The target is an HTH cro/C1-type domain-containing protein from Coriobacteriales, possibly just one domain of it: MTHPASPIFRAMKDSAYTTFLAGLGRRLGAVRRSRGLSQERVAQMLDMDRVSIGYIEQGRRSPRLATLYRLATLYDVRVTDFFDFEETADEVLGRLVDDGPEA

The starting binder is a nanobody: QVQLVESGGGLVQAGGSLRLSCAASGLTVSTYTMGWFRQAPGKEREFVAAIARDGLTSYADSVKGRFTISRDNSKNTQYLQMNSLKPEDTAVYYCAASEGFGLRTLEYYKYWGQGTQVTVSS

A model of the two together, with the target as the first chain:
């Protein structure tokens, strides 16, 4: 017995999460460039697939928390520094709550 | 010869503000990562704030939202604006500079000032 995802939850997930990932990806790229590191060099230092860094920075792939922790250590920043961008989860969730359905 | 000279320290009441300055000679602040560290009596020197040469900033959690690091490249000087000061902020504040990689980690900083005392009374 399975429940289909509600239309509101599905719409929220697709749009809001994509916006959040794009913001996170841009911030990750900015921090990496500030530290003077190429995507290839980061992949080598963390023993990661080099394409994965690119996709994450483009907002095309969701990074694992472990990846964020390792990146923060490598870049000599705090994980919270990666979330210093315009849209956060709280802002996205607040927007969706405020956009109640039209009757 | 590199020299970093702090100024602007002093005694201030809790809730008050101070602006620290760090004048540099022998290096160009726009091409270095510039930082502030502090040391309270009996404690280890701890990170406060840093600004990378491209403008990326990072702050200790205890000062975020209250302190702002900045620089004026034309005066070869960096600043720490300290607002909403608390007695816990009482320390000697050190200006520091790093040639290379690093932002928050003390061991990356090669050049250090002599420090300026900040005392926040309740």

The site spans the target's helical residues R27, A30, V31, R33, S34, R35, M45, L74, Y75 and D81, and its loop residues L37, D76, V77, R78 and D84. Numbering is sequential along each chain, not by an antibody scheme. All structures and effects on binding here are computed predictions, not measurements. Each trial mutates the best nanobody so far, called the template.

What does G to E at position 102 do? This CDR3 glycine makes a backbone hydrogen bond with the target's R35. The mutation is disfavored by the calculation, and no reliable binding pose emerges. Glutamate could in principle pair with arginine, but the loop may need glycine's small size or flexibility.

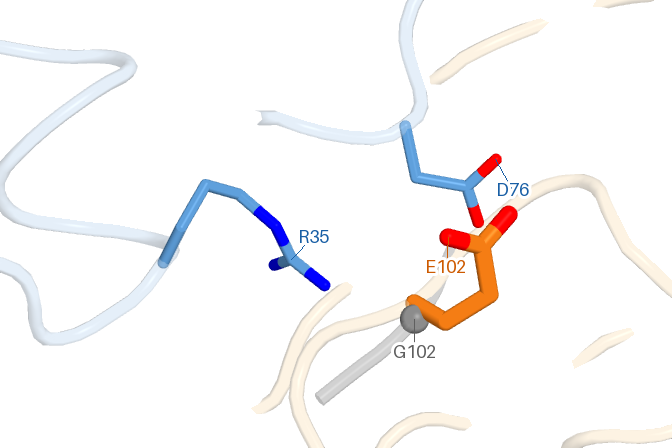
G to E at position 102 is overlaid on the template near target R35 and D76, with the old side chain gray, the new one orange and target residues blue. Here and below, any dashes link polar atoms that lie close in one sampled model; the description keeps to bonds found in a majority of the models.

How does S to D at position 58 fare? The CDR2 serine hydrogen-bonds to the target's D81. The calculation disfavors the change and cannot place the binder with confidence. Setting one carboxylate beside another probably causes repulsion.

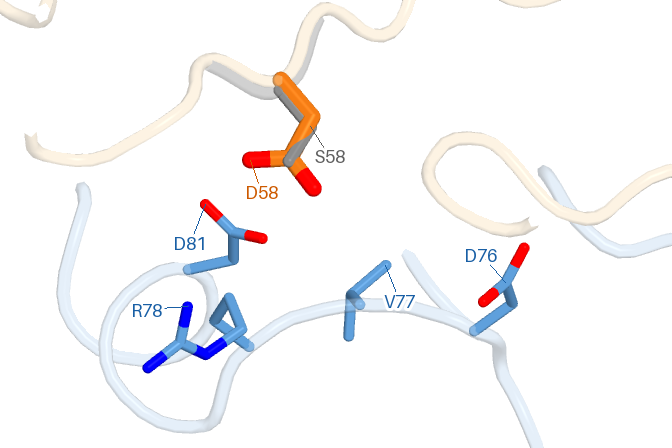
S to D at position 58 is overlaid on the template near target V77, R78 and D81.

What about S to Y at position 58? The same serine, with its bond to target D81, is replaced. Tyrosine is strongly favored and enters the template. It lies against the target's V31, V77 and D81 and hydrogen-bonds to S34, so its ring likely covers a nonpolar patch that serine cannot fill.

Nearby contacts shift too. Binder L56 reaches target A30, L103 meets target R35, and R104 trades packing on target D76 for a bond between their backbones. Binder D54 loses its hydrogen bond to target S34, and F101 its packing on target R35.

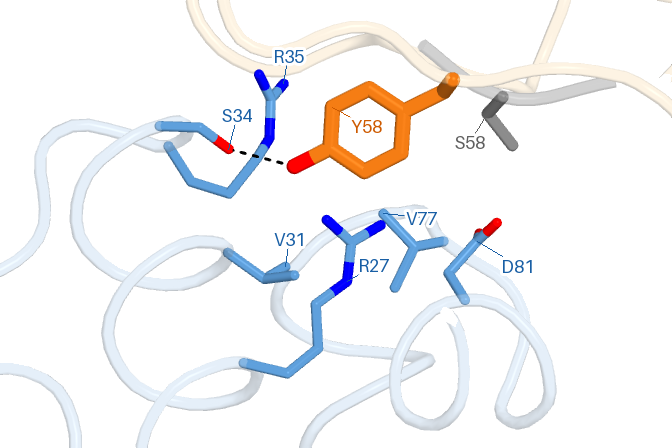
S to Y at position 58 is shown with target V31, S34, V77 and D81.

What follows from T to R at position 33? This CDR1 threonine only grazes the target's R35. The result is heavily disfavored, with no dependable pose. A long, positive side chain may crowd and repel the target's arginine.

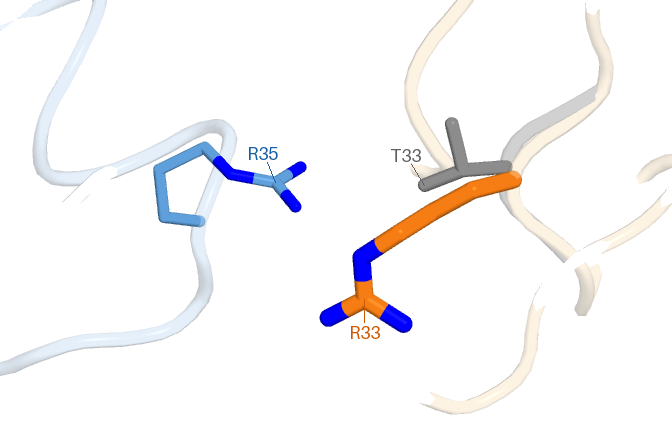
T to R at position 33 is overlaid on the template beside target R35.

What happens with G to I at position 100, G to K at 102, L to T at 103 and R to G at 104? In this CDR3 stretch, G100 brushes the target's R35 and G102 bonds to it. L103 rests on target R35 and V77, R104 rests on V77 and R78 and forms a salt bridge with D81, and both make backbone bonds to D76. The calculation strongly disfavors the set and finds no convincing pose. Losing both glycines and the salt bridge could unsettle the loop, but no single mutation can be blamed.

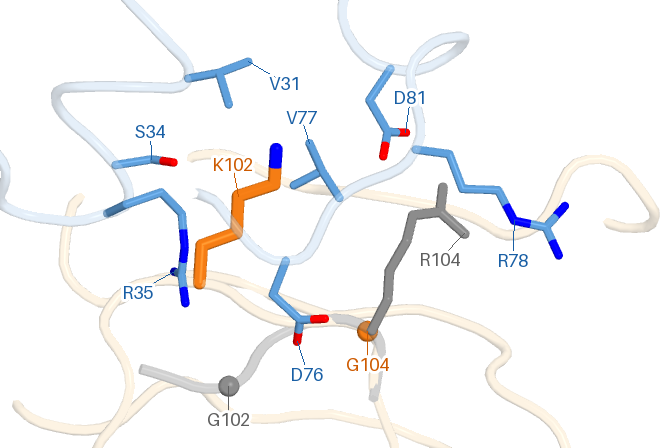
G to K at position 102 and R to G at 104 are overlaid on the template near target R35, D76 and D81.

How does Y to K at position 58 compare? The tyrosine covers target V31, V77 and D81 and bonds to S34. Lysine is disfavored by a wide margin, leaving the pose uncertain. Although its charge complements D81, it probably cannot replace a broad ring against the valines.

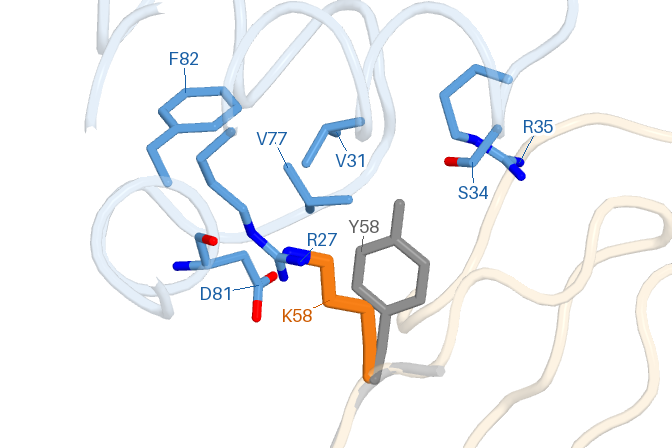
Y to K at position 58 is overlaid on the template near target V31, V77 and D81.

What is the effect of F to L at position 101? This CDR3 phenylalanine touches the target's L74 and makes a backbone bond to R35. The calculation favors leucine, which is carried forward. It keeps the bond and packs against target R35 and L37 instead of L74. The smaller, branched side chain may fit better beside L37 and the nonpolar stem of R35.

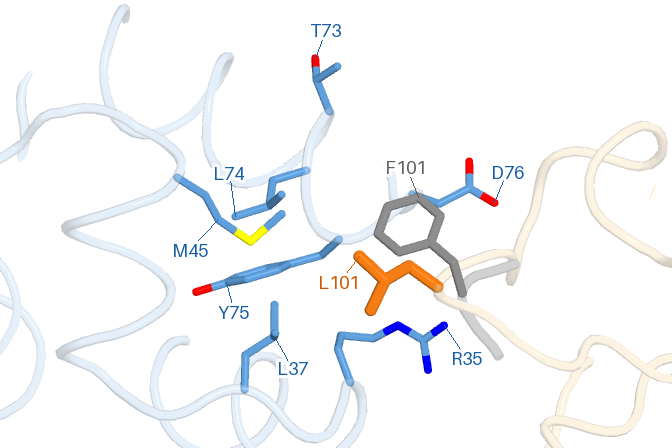
F to L at position 101 is shown with target R35, L37 and L74.

And D to S at position 54? The CDR2 aspartate leans on the target's S34. This mutation is strongly disfavored, and no trustworthy pose results. That contact hardly explains so large an effect, though the negative charge may suit the nearby target arginines.

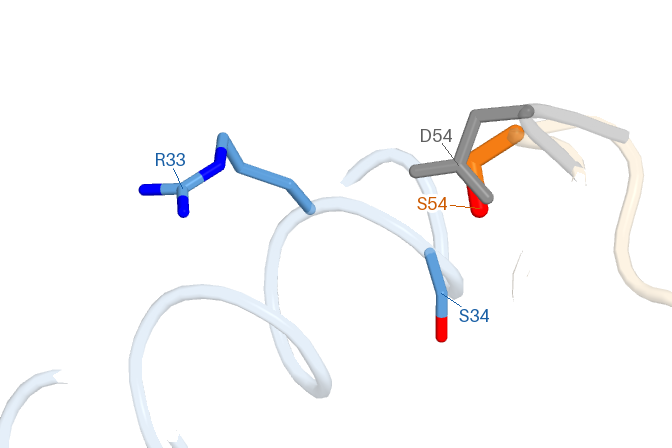
D to S at position 54 is overlaid on the template near target R33 and S34.

What comes of Y to F at position 59? This CDR2 tyrosine has no lasting contact with the target. The calculation is essentially indifferent, so the template stays. Phenylalanine also makes no stable contact, suggesting that the hydroxyl matters little here.

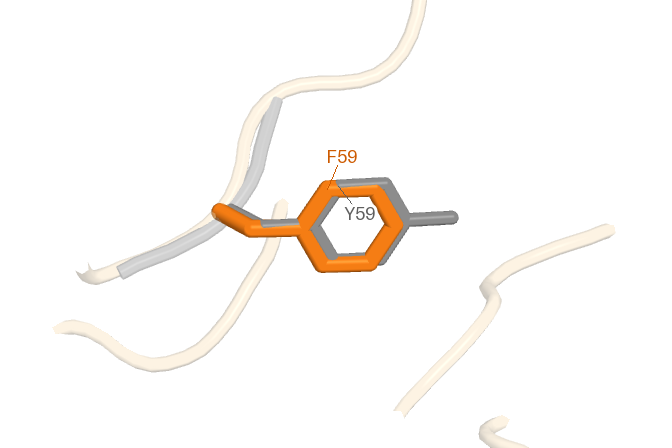
Y to F at position 59 is shown, with no target residue near enough to draw.

How do R to Y at position 53, L to T at 101, R to G at 104 and Y to W at 108 work together? Binder R53 skims target R35 and G36, and L101 packs against R35 and L37. Binder R104 holds target D76 and D81, while Y108 rests on D76. The combination is sharply disfavored and yields no reliable pose. Shortening the side chains at 101 and 104 plausibly removes useful contacts, though their effects are not separated from the rest.

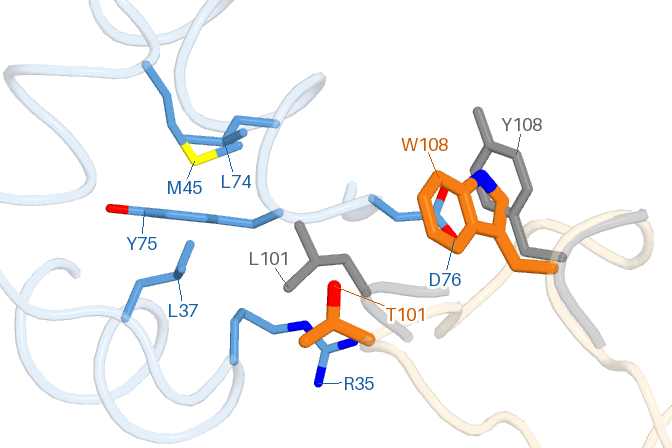
L to T at position 101 and Y to W at 108 are overlaid on the template near target R35, L37 and D76.

What about A to L at position 52, R to I at 53, L to I at 103 and Y to N at 108? Binder A52 sits against target S34, and R53 lightly touches R35 and G36. Binder L103 contacts target R35, D76 and V77, and Y108 contacts D76. The calculation disfavors this variant greatly, without settling on a pose. Extra bulk at 52 or altered branching at 103 might spoil the fit, but the cause is unresolved.

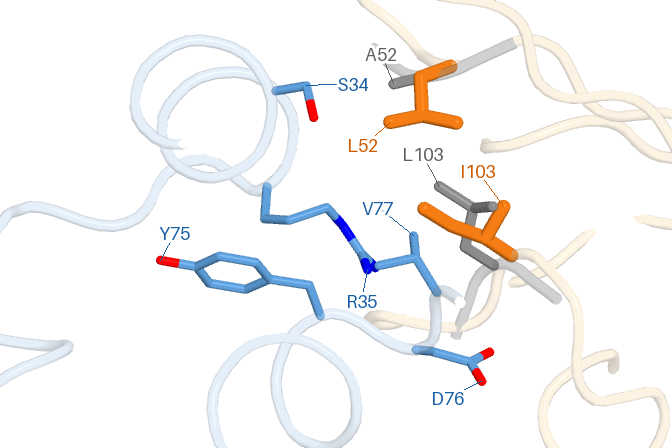
L to I at position 103 and A to L at 52 are shown with target S34, R35 and V77.

What does R to Q at position 104 change? The arginine has backbone bonds to target D76, packs against V77 and the like-charged R78, and pairs with D81. Glutamine is strongly disfavored. It packs on D76 and V77 and retains backbone bonding to D76, but loses the direct backbone-to-backbone link, the R78 contact and the salt bridge. Those interactions apparently outweigh any repulsion between the arginines.

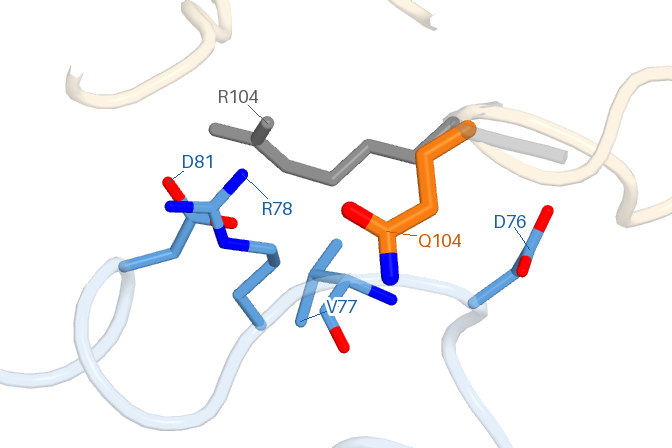
R to Q at position 104 is shown with target D76, V77, R78 and D81.

How do R to K at position 53, Y to F at both 58 and 59, and S to A at 98 fare? Binder R53 brushes target R35 and G36, Y58 covers V31, V77 and D81 and bonds to S34, and the other two make no persistent contact. The set is favored by the calculation, and all four mutations join the template. F58 keeps the ring's packing without the hydrogen bond, while K53, F59 and A98 have no regular target partner. The hydroxyl at 58 therefore seems dispensable, but the contacts do not explain the gain.

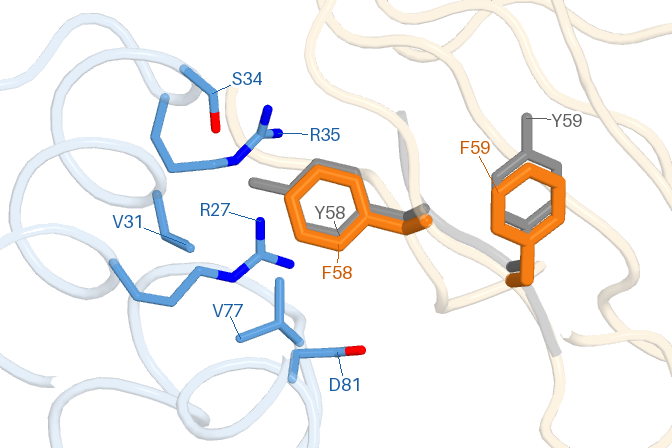
Y to F at positions 58 and 59 is shown with target V31, S34, V77 and D81.

What results from L to F at position 56, T to I at 57, F to L at 58 and L to R at 101? Binder L56 lies on target A30, V31 and S34, and T57 just reaches R27. Binder F58 covers target V31, V77 and D81, and L101 meets R35 and L37. These mutations are heavily disfavored, with no credible pose. Removing the ring at 58 and placing a positive charge near target R35 are both possible causes.

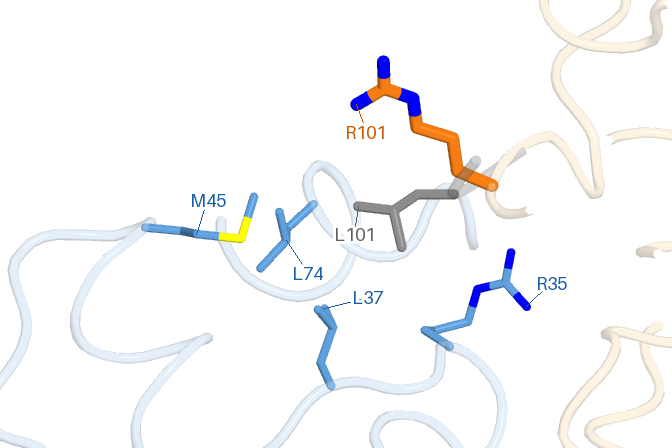
L to R at position 101 is overlaid on the template near target R35, L37 and L74.

What happens with D to E at position 54, L to F at 56, F to V at 58 and L to F at 101? Binder D54 touches target S34, L56 touches A30, V31 and S34, F58 touches V31, V77 and D81, and L101 touches R35 and L37. The calculation strongly disfavors the group. E54 moves to target R33, F56 meets R27 and V31, V58 retains only D81, and F101 keeps leucine's partners. Reduced cover of the target's valines may contribute, although no mutation is isolated.

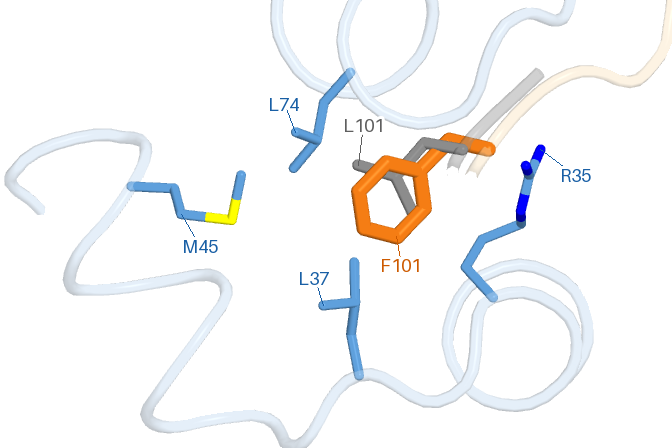
L to F at position 101 is shown with target R35, L37, M45 and L74.

What does L to F at position 103 bring? The leucine nestles against target R35, D76 and V77, with a backbone bond to D76. Phenylalanine is disfavored by a large margin. It keeps the bond and the R35 and V77 contacts but stops packing on D76, while binder A52 loses touch with target S34. The larger ring may nudge the two surfaces apart.

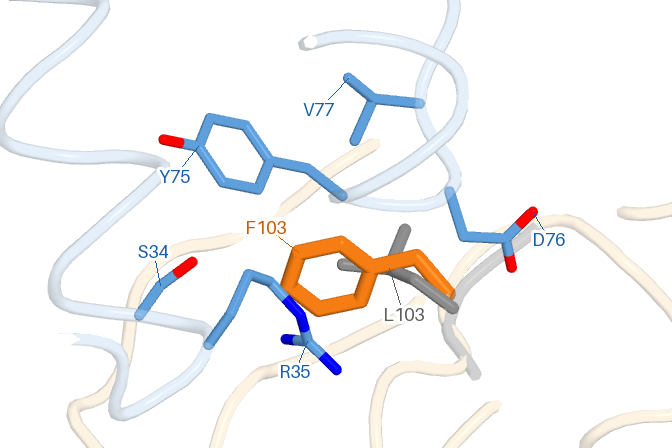
L to F at position 103 is shown with target S34, R35, D76 and V77.

How do T to L at position 33, L to D at 56, L to F at 103 and R to K at 104 combine? Binder T33 now hydrogen-bonds to target R35, and L56 covers A30, V31 and S34. Binder L103 and R104 contact target D76 and V77, with R104 also bridging to D81. The calculation strongly disfavors the variant and gives no firm pose. F103 is already costly alone, and a charge at 56 probably suits its nonpolar neighbors poorly, so lysine at 104 cannot be judged separately.

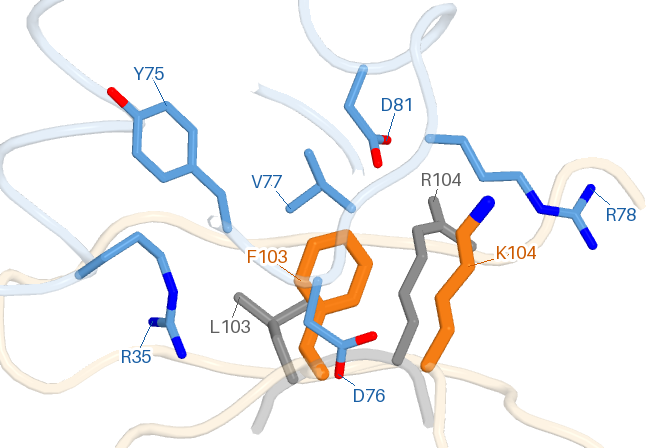
R to K at position 104 and L to F at 103 are overlaid on the template near target D76, V77 and D81.

The best design overall carries K53, F58, F59, A98 and L101. It is strongly favored over the start and has a confidently predicted interface: QVQLVESGGGLVQAGGSLRLSCAASGLTVSTYTMGWFRQAPGKEREFVAAIAKDGLTFFADSVKGRFTISRDNSKNTQYLQMNSLKPEDTAVYYCAAAEGLGLRTLEYYKYWGQGTQVTVSS

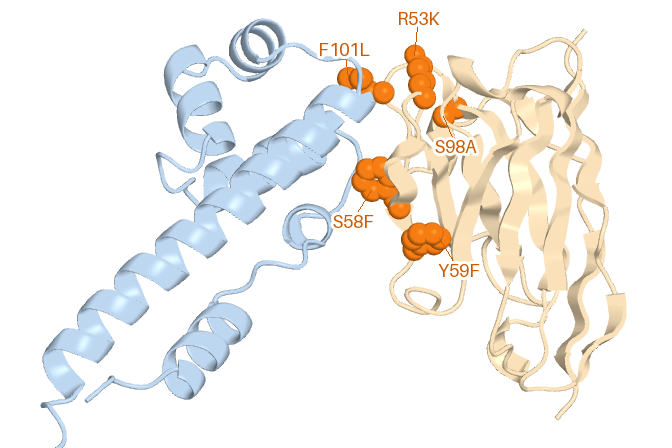
The final complex shows the target in pale blue and the binder in pale orange, with side chains that differ from the start as orange spheres.

For this target, the predictions favor an aromatic ring at binder position 58 over target V31 and V77, with L56 covering the neighboring helix. In CDR3 they favor leucine at 101 against target R35 and L37, glycine at 102, leucine at 103, and arginine at 104 reaching target D81. Binder residues 103 to 105 hydrogen-bond to target D76, and Y108 rests against it. The predictions also support keeping T33 beside target R35 and D54 beside target S34, while position 59 accepts either tyrosine or phenylalanine. They argue against charge at 58, arginine at 33, serine at 54, glutamate at 102, phenylalanine at 103 and glutamine at 104.